# Side-chain variants of a minibinder against muconolactone delta-isomerase

The starting design is a 65-residue minibinder whose two helices, joined by a loop, both lie against muconolactone delta-isomerase from Pontibacter.

Target sequence: MLEYSMFERLPYRSQREALKKEGTLIARRQVNGYTILLYTLGHTFVEVWTGAEAEVVSTFKQTASAMAVLEPYADEIDIRQLISTLS

Starting design: SLTREEKLSILRAAYKTLVTIIETLMRMDVGGMGPEEKEESTATFTGSIITLLKVKKLIKVLEAQ

Predicted starting complex, target first:
Amino acid sequence: MLEYSMFERLPYRSQREALKKEGTLIARRQVNGYTILLYTLGHTFVEVWTGAEAEVVSTFKQTASAMAVLEPYADEIDIRQLISTLS
Amino acid sequence: SLTREEKLSILRAAYKTLVTIIETLMRMDVGGMGPEEKEESTATFTGSIITLLKVKKLIKVLEAQ
Repeated sequence: MLEYSMFERLPYRSQREALKKEGTLIARRQVNGYTILLYTLGHTFVEVWTGAEAEVVSTFKQTASAMAVLEPYADEIDIRQLISTLS
Repeated sequence: SLTREEKLSILRAAYKTLVTIIETLMRMDVGGMGPEEKEESTATFTGSIITLLKVKKLIKVLEAQ
């Protein structure tokens, strides 16, 4: 498992390989033509921003608010199976 | 069966607990953990996040009723 400080300094291809190997895709969202994928990697969050011409990996500080990171994704969860238990 | 307000009370309590778990793990020093402990805490982190997102969505659905 990569340490936080090492991941940020990796080249883009190595960051993507680490996410593929050890990350877990949690959610996705759309903003202004970007598809944003949210992963966990160890005890950290990583976002991959994919646009028409670029992909960018973005990380969060250890002290980040979990809810500030997660709030934009809350509406993207498919809970159709769970909704039947609420009726 | 639970009322809408009883469901919301339970879900809101779960929400607060899950945020605490997630943020505790984010701030934890993992340097002293062995490989199995790291794997378990990573699974807890990821699982707590998935659960938190589901809880938040359910709260929003119930609040809209």

Binder helix 1 runs past target A66 and M67 and hydrogen-bonds to the backbone of the target loop at Q62 to A64. Helix 2 crosses strand residues T24, I26, T40 and F45 of the target, meets its L70, and continues toward its I79, L82 and L86. Both helices and the binder's loop touch target H43.

All structures and outcomes here are predictions, with no binding measurements behind them. Each trial makes one mutation in the parent, the best design up to that point.

## 1. T42N

Binder T42, on helix 2, rests against target G42. With asparagine here, predicted binding holds steady versus the parent. N42 keeps that contact and adds a hydrogen bond to target H43, which may do little more than replace a bond to water. T42 stays.

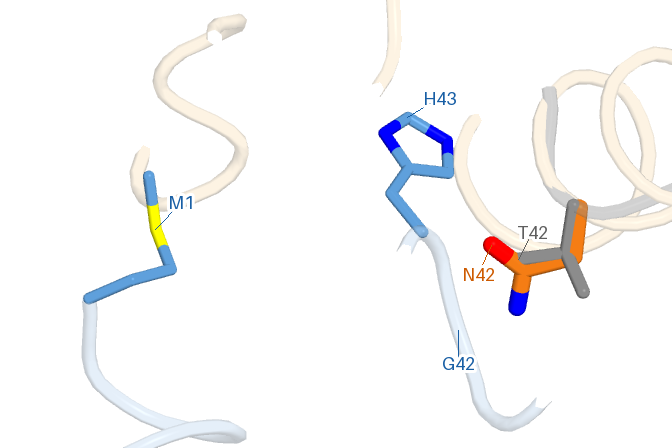
T42N beside target M1, G42 and H43, with the old side chain in gray, the new one in orange and target residues in blue. Each close-up shows one of several predicted models, with close polar atoms joined by dashes; a bond that most other predictions lack is treated as absent in the text.

## 2. Y15R

Binder Y15, on helix 1, lies against target M67. Introduced into the parent, Y15R produces a gain in predicted binding. Arginine still touches M67, and binder L52 now reaches target L70. No salt bridge to R15 appears, so the benefit may come from how the helices settle. Y15R is carried forward.

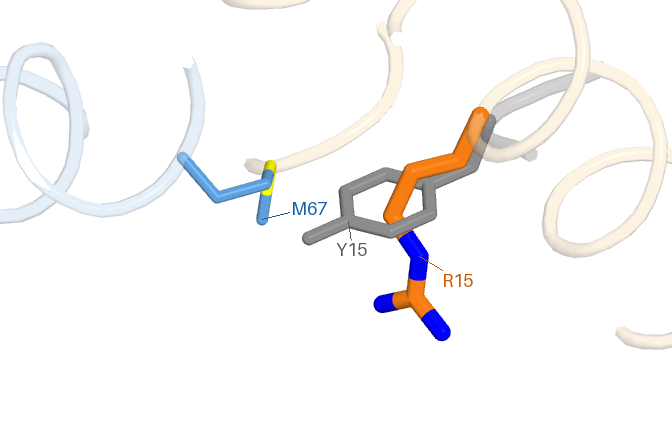
Y15R beside target M67.

## 3. E23G

Binder E23, on helix 1, touches target A66 and hydrogen-bonds to its backbone. E23G is predicted to render the binder less potent at binding the target. Glycine makes no lasting contact, and despite gains around the binder's loop, R15 loses target M67 and I22 loses target F45. Removing the hydrogen bond probably loosens helix 1, and glycine's flexibility may add to the cost. E23 stays.

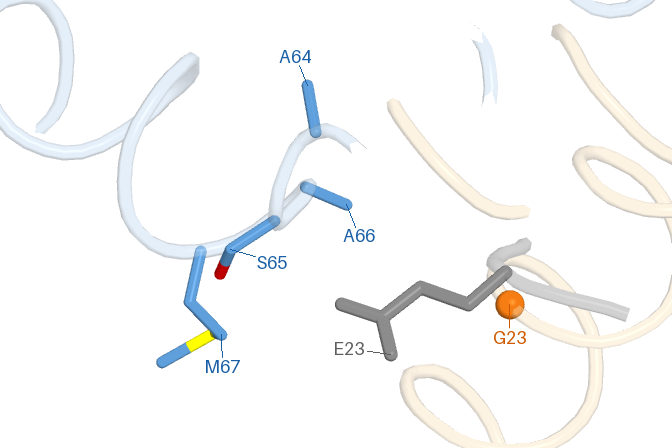
E23G with target A64, S65, A66 and M67.

## 4. L25K

Binder L25, on helix 1, leans on target H43 and hydrogen-bonds to it through its own backbone. With L25K, the modelled binder appears to bind about as tightly as the parent. Both interactions survive, plausibly because lysine's long hydrocarbon stem can stand in for leucine. The mutation is not kept.

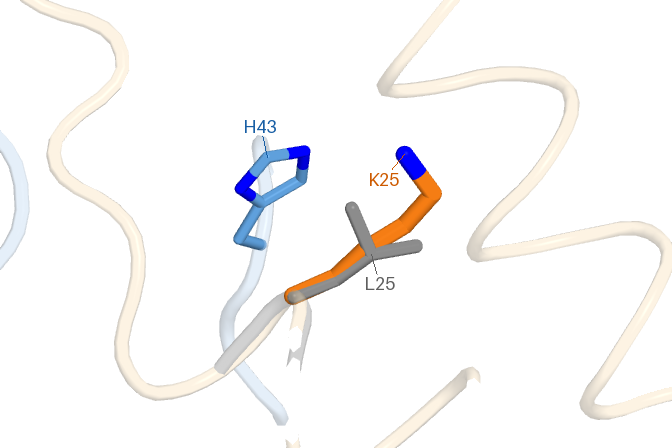
L25K beside target H43.

## 5. I49Y

Binder I49, on helix 2, sits against the hydrophobic target residues F45 and L70. With tyrosine here, predicted binding deteriorates sharply versus the parent. Y49 additionally reaches target I26, L38 and V69 and hydrogen-bonds to the L70 backbone, while binder F45 loses target G42. The ring is probably too bulky for this site, so its extra contacts come at the expense of fit. The parent is unchanged.

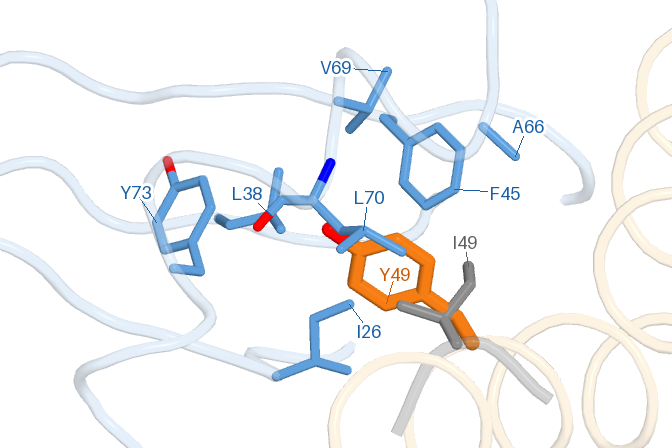
I49Y among target I26, L38, F45, V69 and L70.

## 6. E23V

This trial replaces binder E23, the hydrogen-bond partner of the target A66 backbone, with valine. The mutation produces a loss in computed binding relative to the parent. V23 has no persistent contact, and binder R15, I22 and M26 lose target M67, A66 and A64 respectively, though M26 picks up A66. Since glycine also falls short, the missing glutamate interaction is the likely common cause. E23 stays.

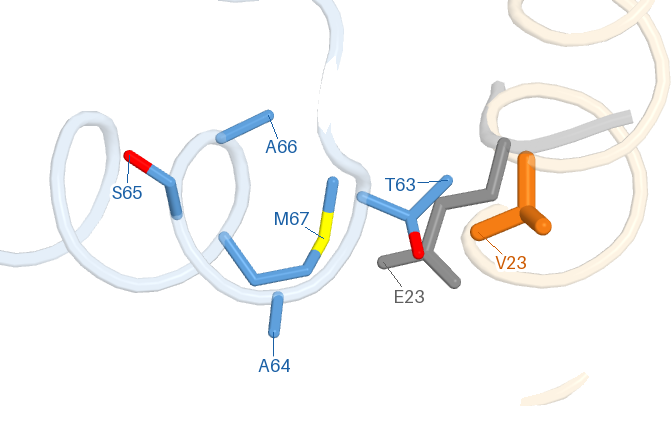
E23V alongside target T63 through M67.

## 7. S41T

Binder S41, on helix 2, hydrogen-bonds to target H43. S41T leaves the binder neither more nor less potent in predicted binding. Threonine retains a hydroxyl and the bond, and both it and binder M33 now rest against H43. That added contact seems to be worth little, and S41 stays.

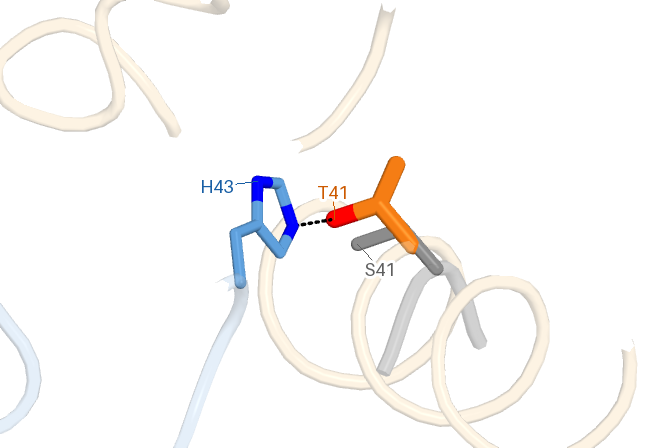
S41T beside target H43.

## 8. R27E

Binder R27, on helix 1, lies along target T63 and hydrogen-bonds to the backbone of T63 and A64. With R27E, the binder is predicted to bind less tightly. E27 finds no stable partner, and binder I22 and M26 lose contacts too. Arginine can donate hydrogen bonds to backbone carbonyls and a charged glutamate cannot, which likely explains the loss. R27 stays.

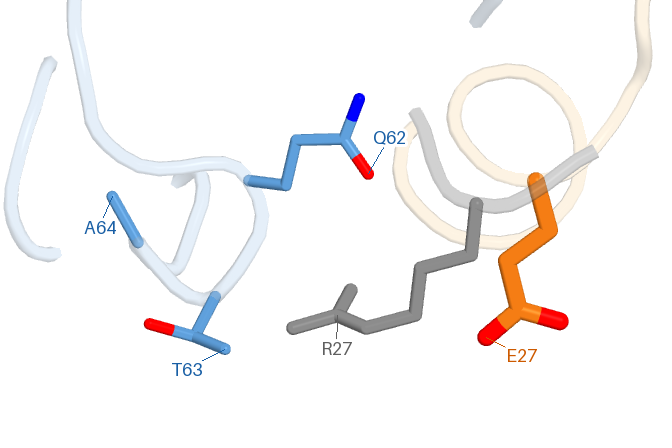
R27E with target Q62, T63 and A64.

## 9. L58V

Binder L58, late in helix 2, touches target L82 and L86. With valine here, computed binding holds steady versus the parent. V58 meets target I79, L82 and I83, apparently trading one hydrophobic contact patch for a comparable one. The mutation is not kept.

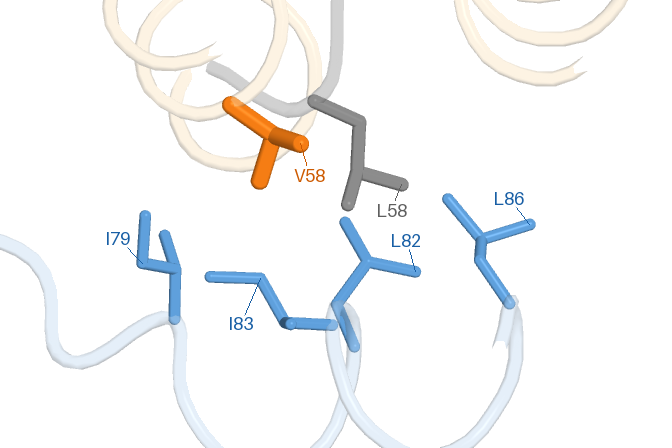
L58V with target I79, L82, I83 and L86.

## 10. K54Y

Binder K54, on helix 2, lies against target I77 and L82. Introduced into the parent, K54Y produces a loss in predicted binding. Tyrosine keeps I77 and exchanges L82 for I79, while binder L53 gains target Y73. A rigid, neutral ring may suit this spot less than a flexible, charged chain, but the contacts do not settle the matter. K54 stays.

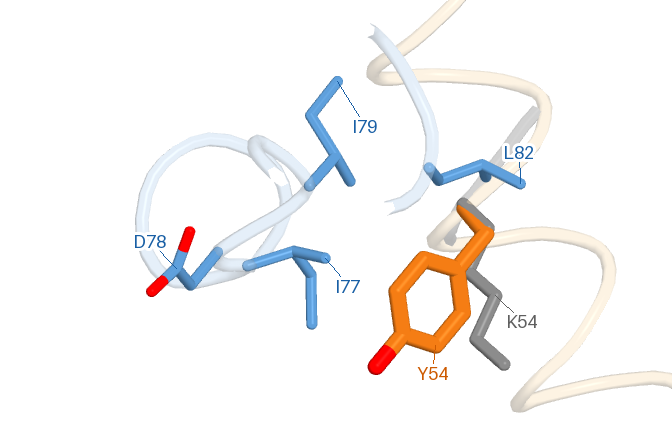
K54Y with target I77, D78, I79 and L82.

## 11. L62V

Binder L62, near the end of helix 2, only grazes target L86. L62V is expected to render the binder neither more nor less potent at binding. Valine makes no sustained contact, which suggests that this peripheral position contributes little. The parent is unchanged.

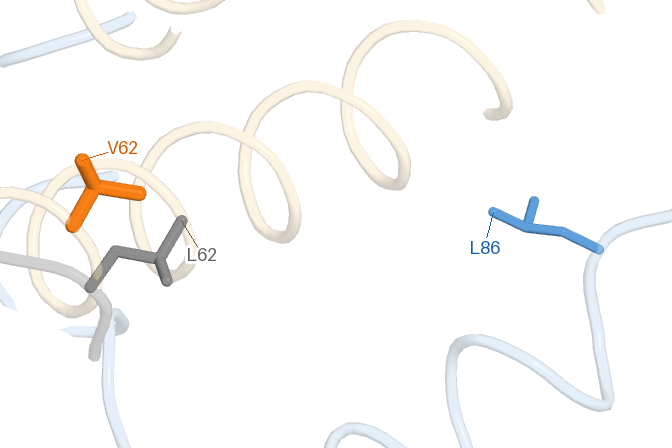
L62V near target L86.

## 12. F45K

Binder F45, on helix 2, nestles among target T40, G42, H43, T44 and the target's own F45. With F45K, the modelled binder appears to bind far less tightly. The complex cannot be placed reliably, so lysine's contacts are unknown. Replacing a broad aromatic face with a charge probably disrupts the core of the interface. Binder F45 stays.

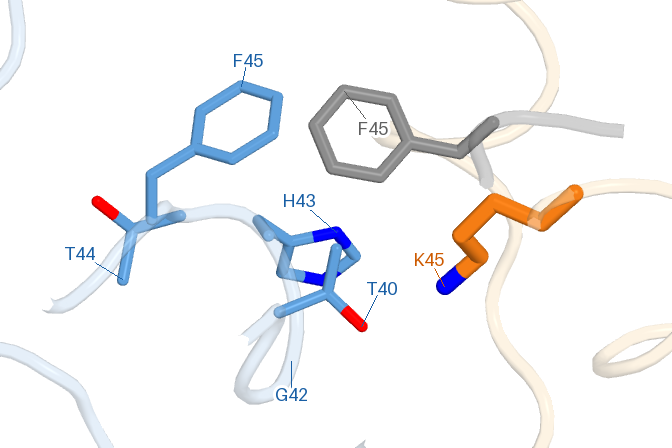
F45K with target T40, G42, H43, T44 and F45.

## 13. L25N

Binder L25, which touches target H43 and bonds to it through the backbone, becomes asparagine. Predicted binding deteriorates versus the parent. N25 makes the same contacts, so they do not explain the result. Asparagine offers less nonpolar surface and favors helices less than either leucine or lysine, and either difference could matter. L25 stays.

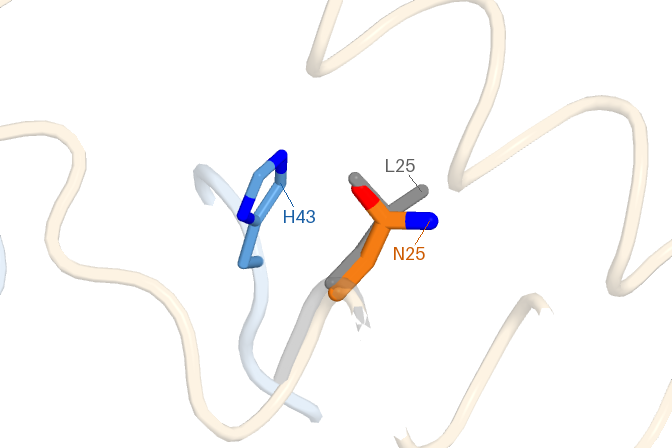
L25N beside target H43.

## 14. V19F

Binder V19, on helix 1, contacts target M67. Placed in the parent, V19F produces a loss in modelled binding. Phenylalanine still touches M67, but binder R15 no longer does, and binder I22 loses target F45 and A66. Although contacts form elsewhere, the larger ring seems to displace its neighbors from the target. V19 stays.

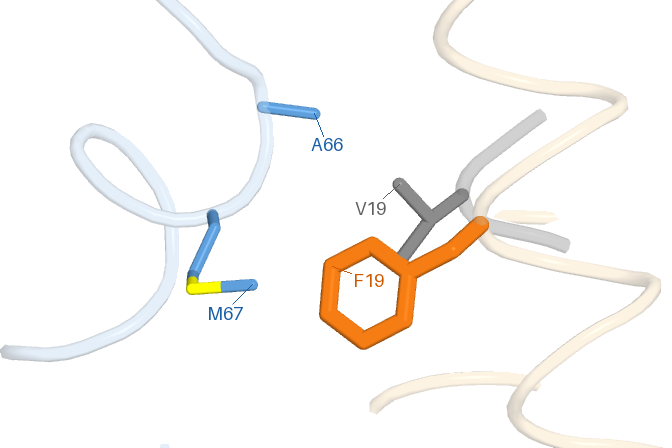
V19F with target A66 and M67.

## 15. K54R

Binder K54, next to target I77 and L82, becomes arginine. The mutation makes no appreciable difference to predicted binding potency. R54 merely brushes target I79, and binder L58 loses target L86. Taken with K54Y, this suggests that positive charge or flexibility matters more here than particular contacts. The parent keeps lysine.

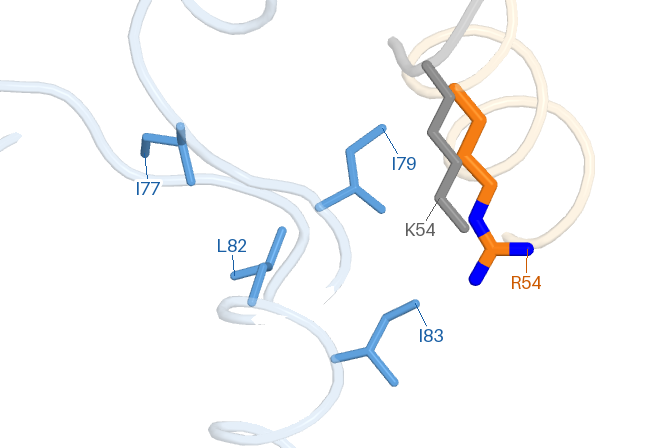
K54R with target I77, I79, L82 and I83.

## 16. V30T

Binder V30, in the connecting loop, rests on target H43. With V30T, the binder is predicted to bind about as tightly as the parent. Threonine only skims target E3 and H43, and binder K54 and L58 both lose target L82. The loop appears to tolerate a polar residue of similar shape. The mutation is not kept.

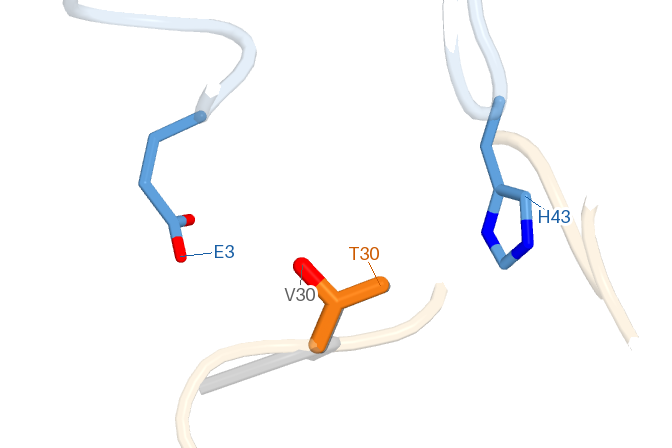
V30T with target E3 and H43.

## 17. K57Y

Binder K57, on helix 2, forms a salt bridge with target D75 and touches I79. With tyrosine here, predicted binding holds steady versus the parent. Y57 gives up the salt bridge and lies across target E76, I77 and I79, so the new packing may offset the lost charge pair. K57 stays.

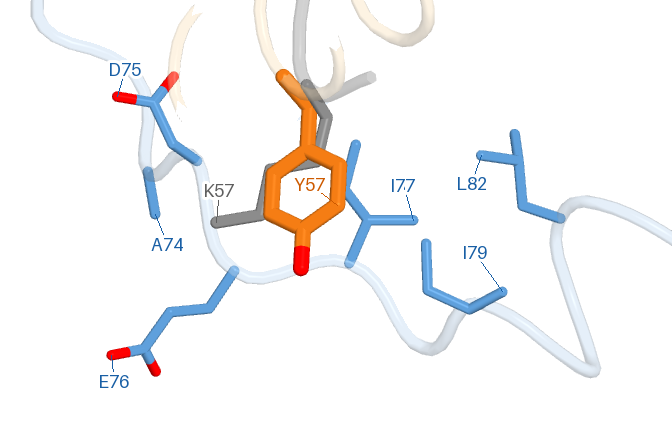
K57Y with target D75, E76, I77 and I79.

## 18. I49V

Binder I49, against target F45 and L70, is shortened to valine. Introduced into the parent, I49V produces a gain in predicted binding. V49 keeps both partners and adds target I26 and T40, suggesting that a smaller side chain lets helix 2 sit closer to the strands. Binder F45 loses target G42 here as it does with I49Y, so that loss alone is unlikely to explain the tyrosine result. I49V is carried forward.

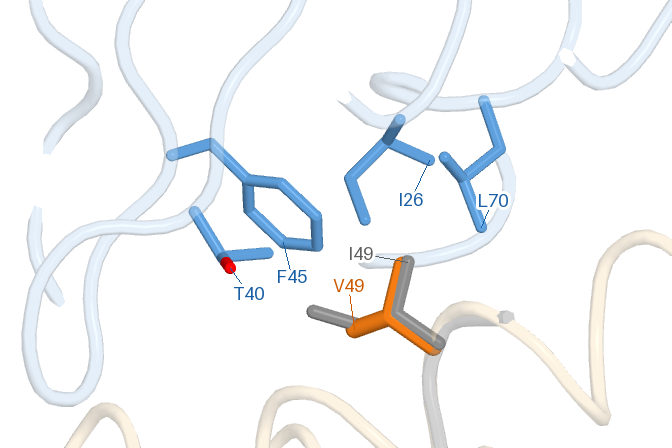
I49V among target I26, T40, F45 and L70.

## 19. L25Y

In the parent, now carrying R15 and V49, binder L25 still touches target H43 and bonds to it through the backbone. L25Y renders the binder neither more nor less potent in computed binding. Tyrosine preserves both interactions, and binder M28 also meets H43. Like lysine, it may supply enough nonpolar surface to replace leucine. L25 stays.

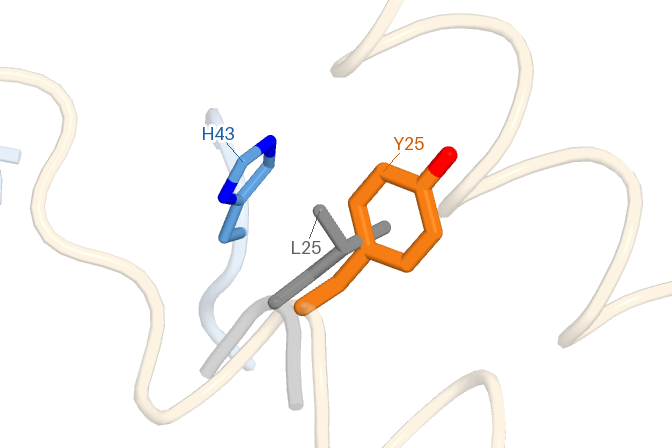
L25Y beside target H43.

## The best design and what the target wants

The best design of the series carries Y15R and I49V. Its predicted binding is far better than that of the starting design, and its interface is modelled with confidence.

Final design: SLTREEKLSILRAARKTLVTIIETLMRMDVGGMGPEEKEESTATFTGSVITLLKVKKLIKVLEAQ

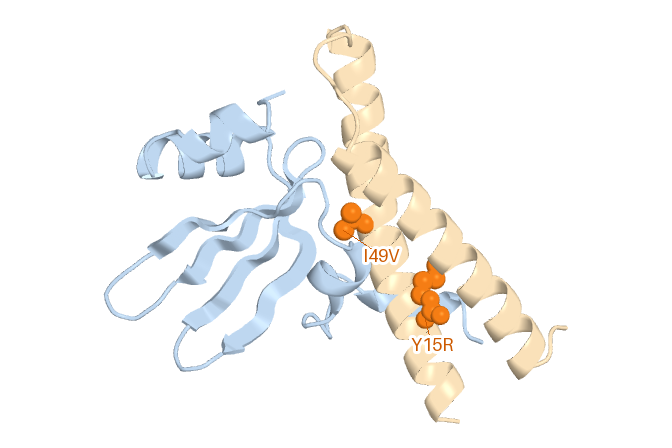
The final complex, with the target in pale blue, the binder in pale orange and the side chains from Y15R and I49V as orange spheres.

The predictions favor a closely fitted hydrophobic core on binder helix 2. Position 45 is best left as phenylalanine, against target T40 and H43 to F45. Position 49, facing target I26, T40, F45 and L70, wants a small branched side chain, with valine ahead of isoleucine. Lysine at 45 and tyrosine at 49 bring the largest predicted losses, which argues against charge at the first and bulk at the second.

On helix 1, the predictions favor side chains that hydrogen-bond to the target's backbone: binder E23 for target A66, and binder R27 for target T63 and A64. Beside target M67, arginine is preferred to tyrosine at binder position 15, and valine to phenylalanine at 19.

The edges are more forgiving. Binder position 25 accepts leucine, lysine or tyrosine but fares worse with asparagine, and 54 accepts lysine or arginine but fares worse with tyrosine. The substitutions tried at 30, 41, 42, 57, 58 and 62 change predicted binding little. Extra contacts alone are a poor guide: the predictions favor keeping the aromatic anchor and the bonds to the target's backbone, while avoiding added bulk at binder positions 19 and 49.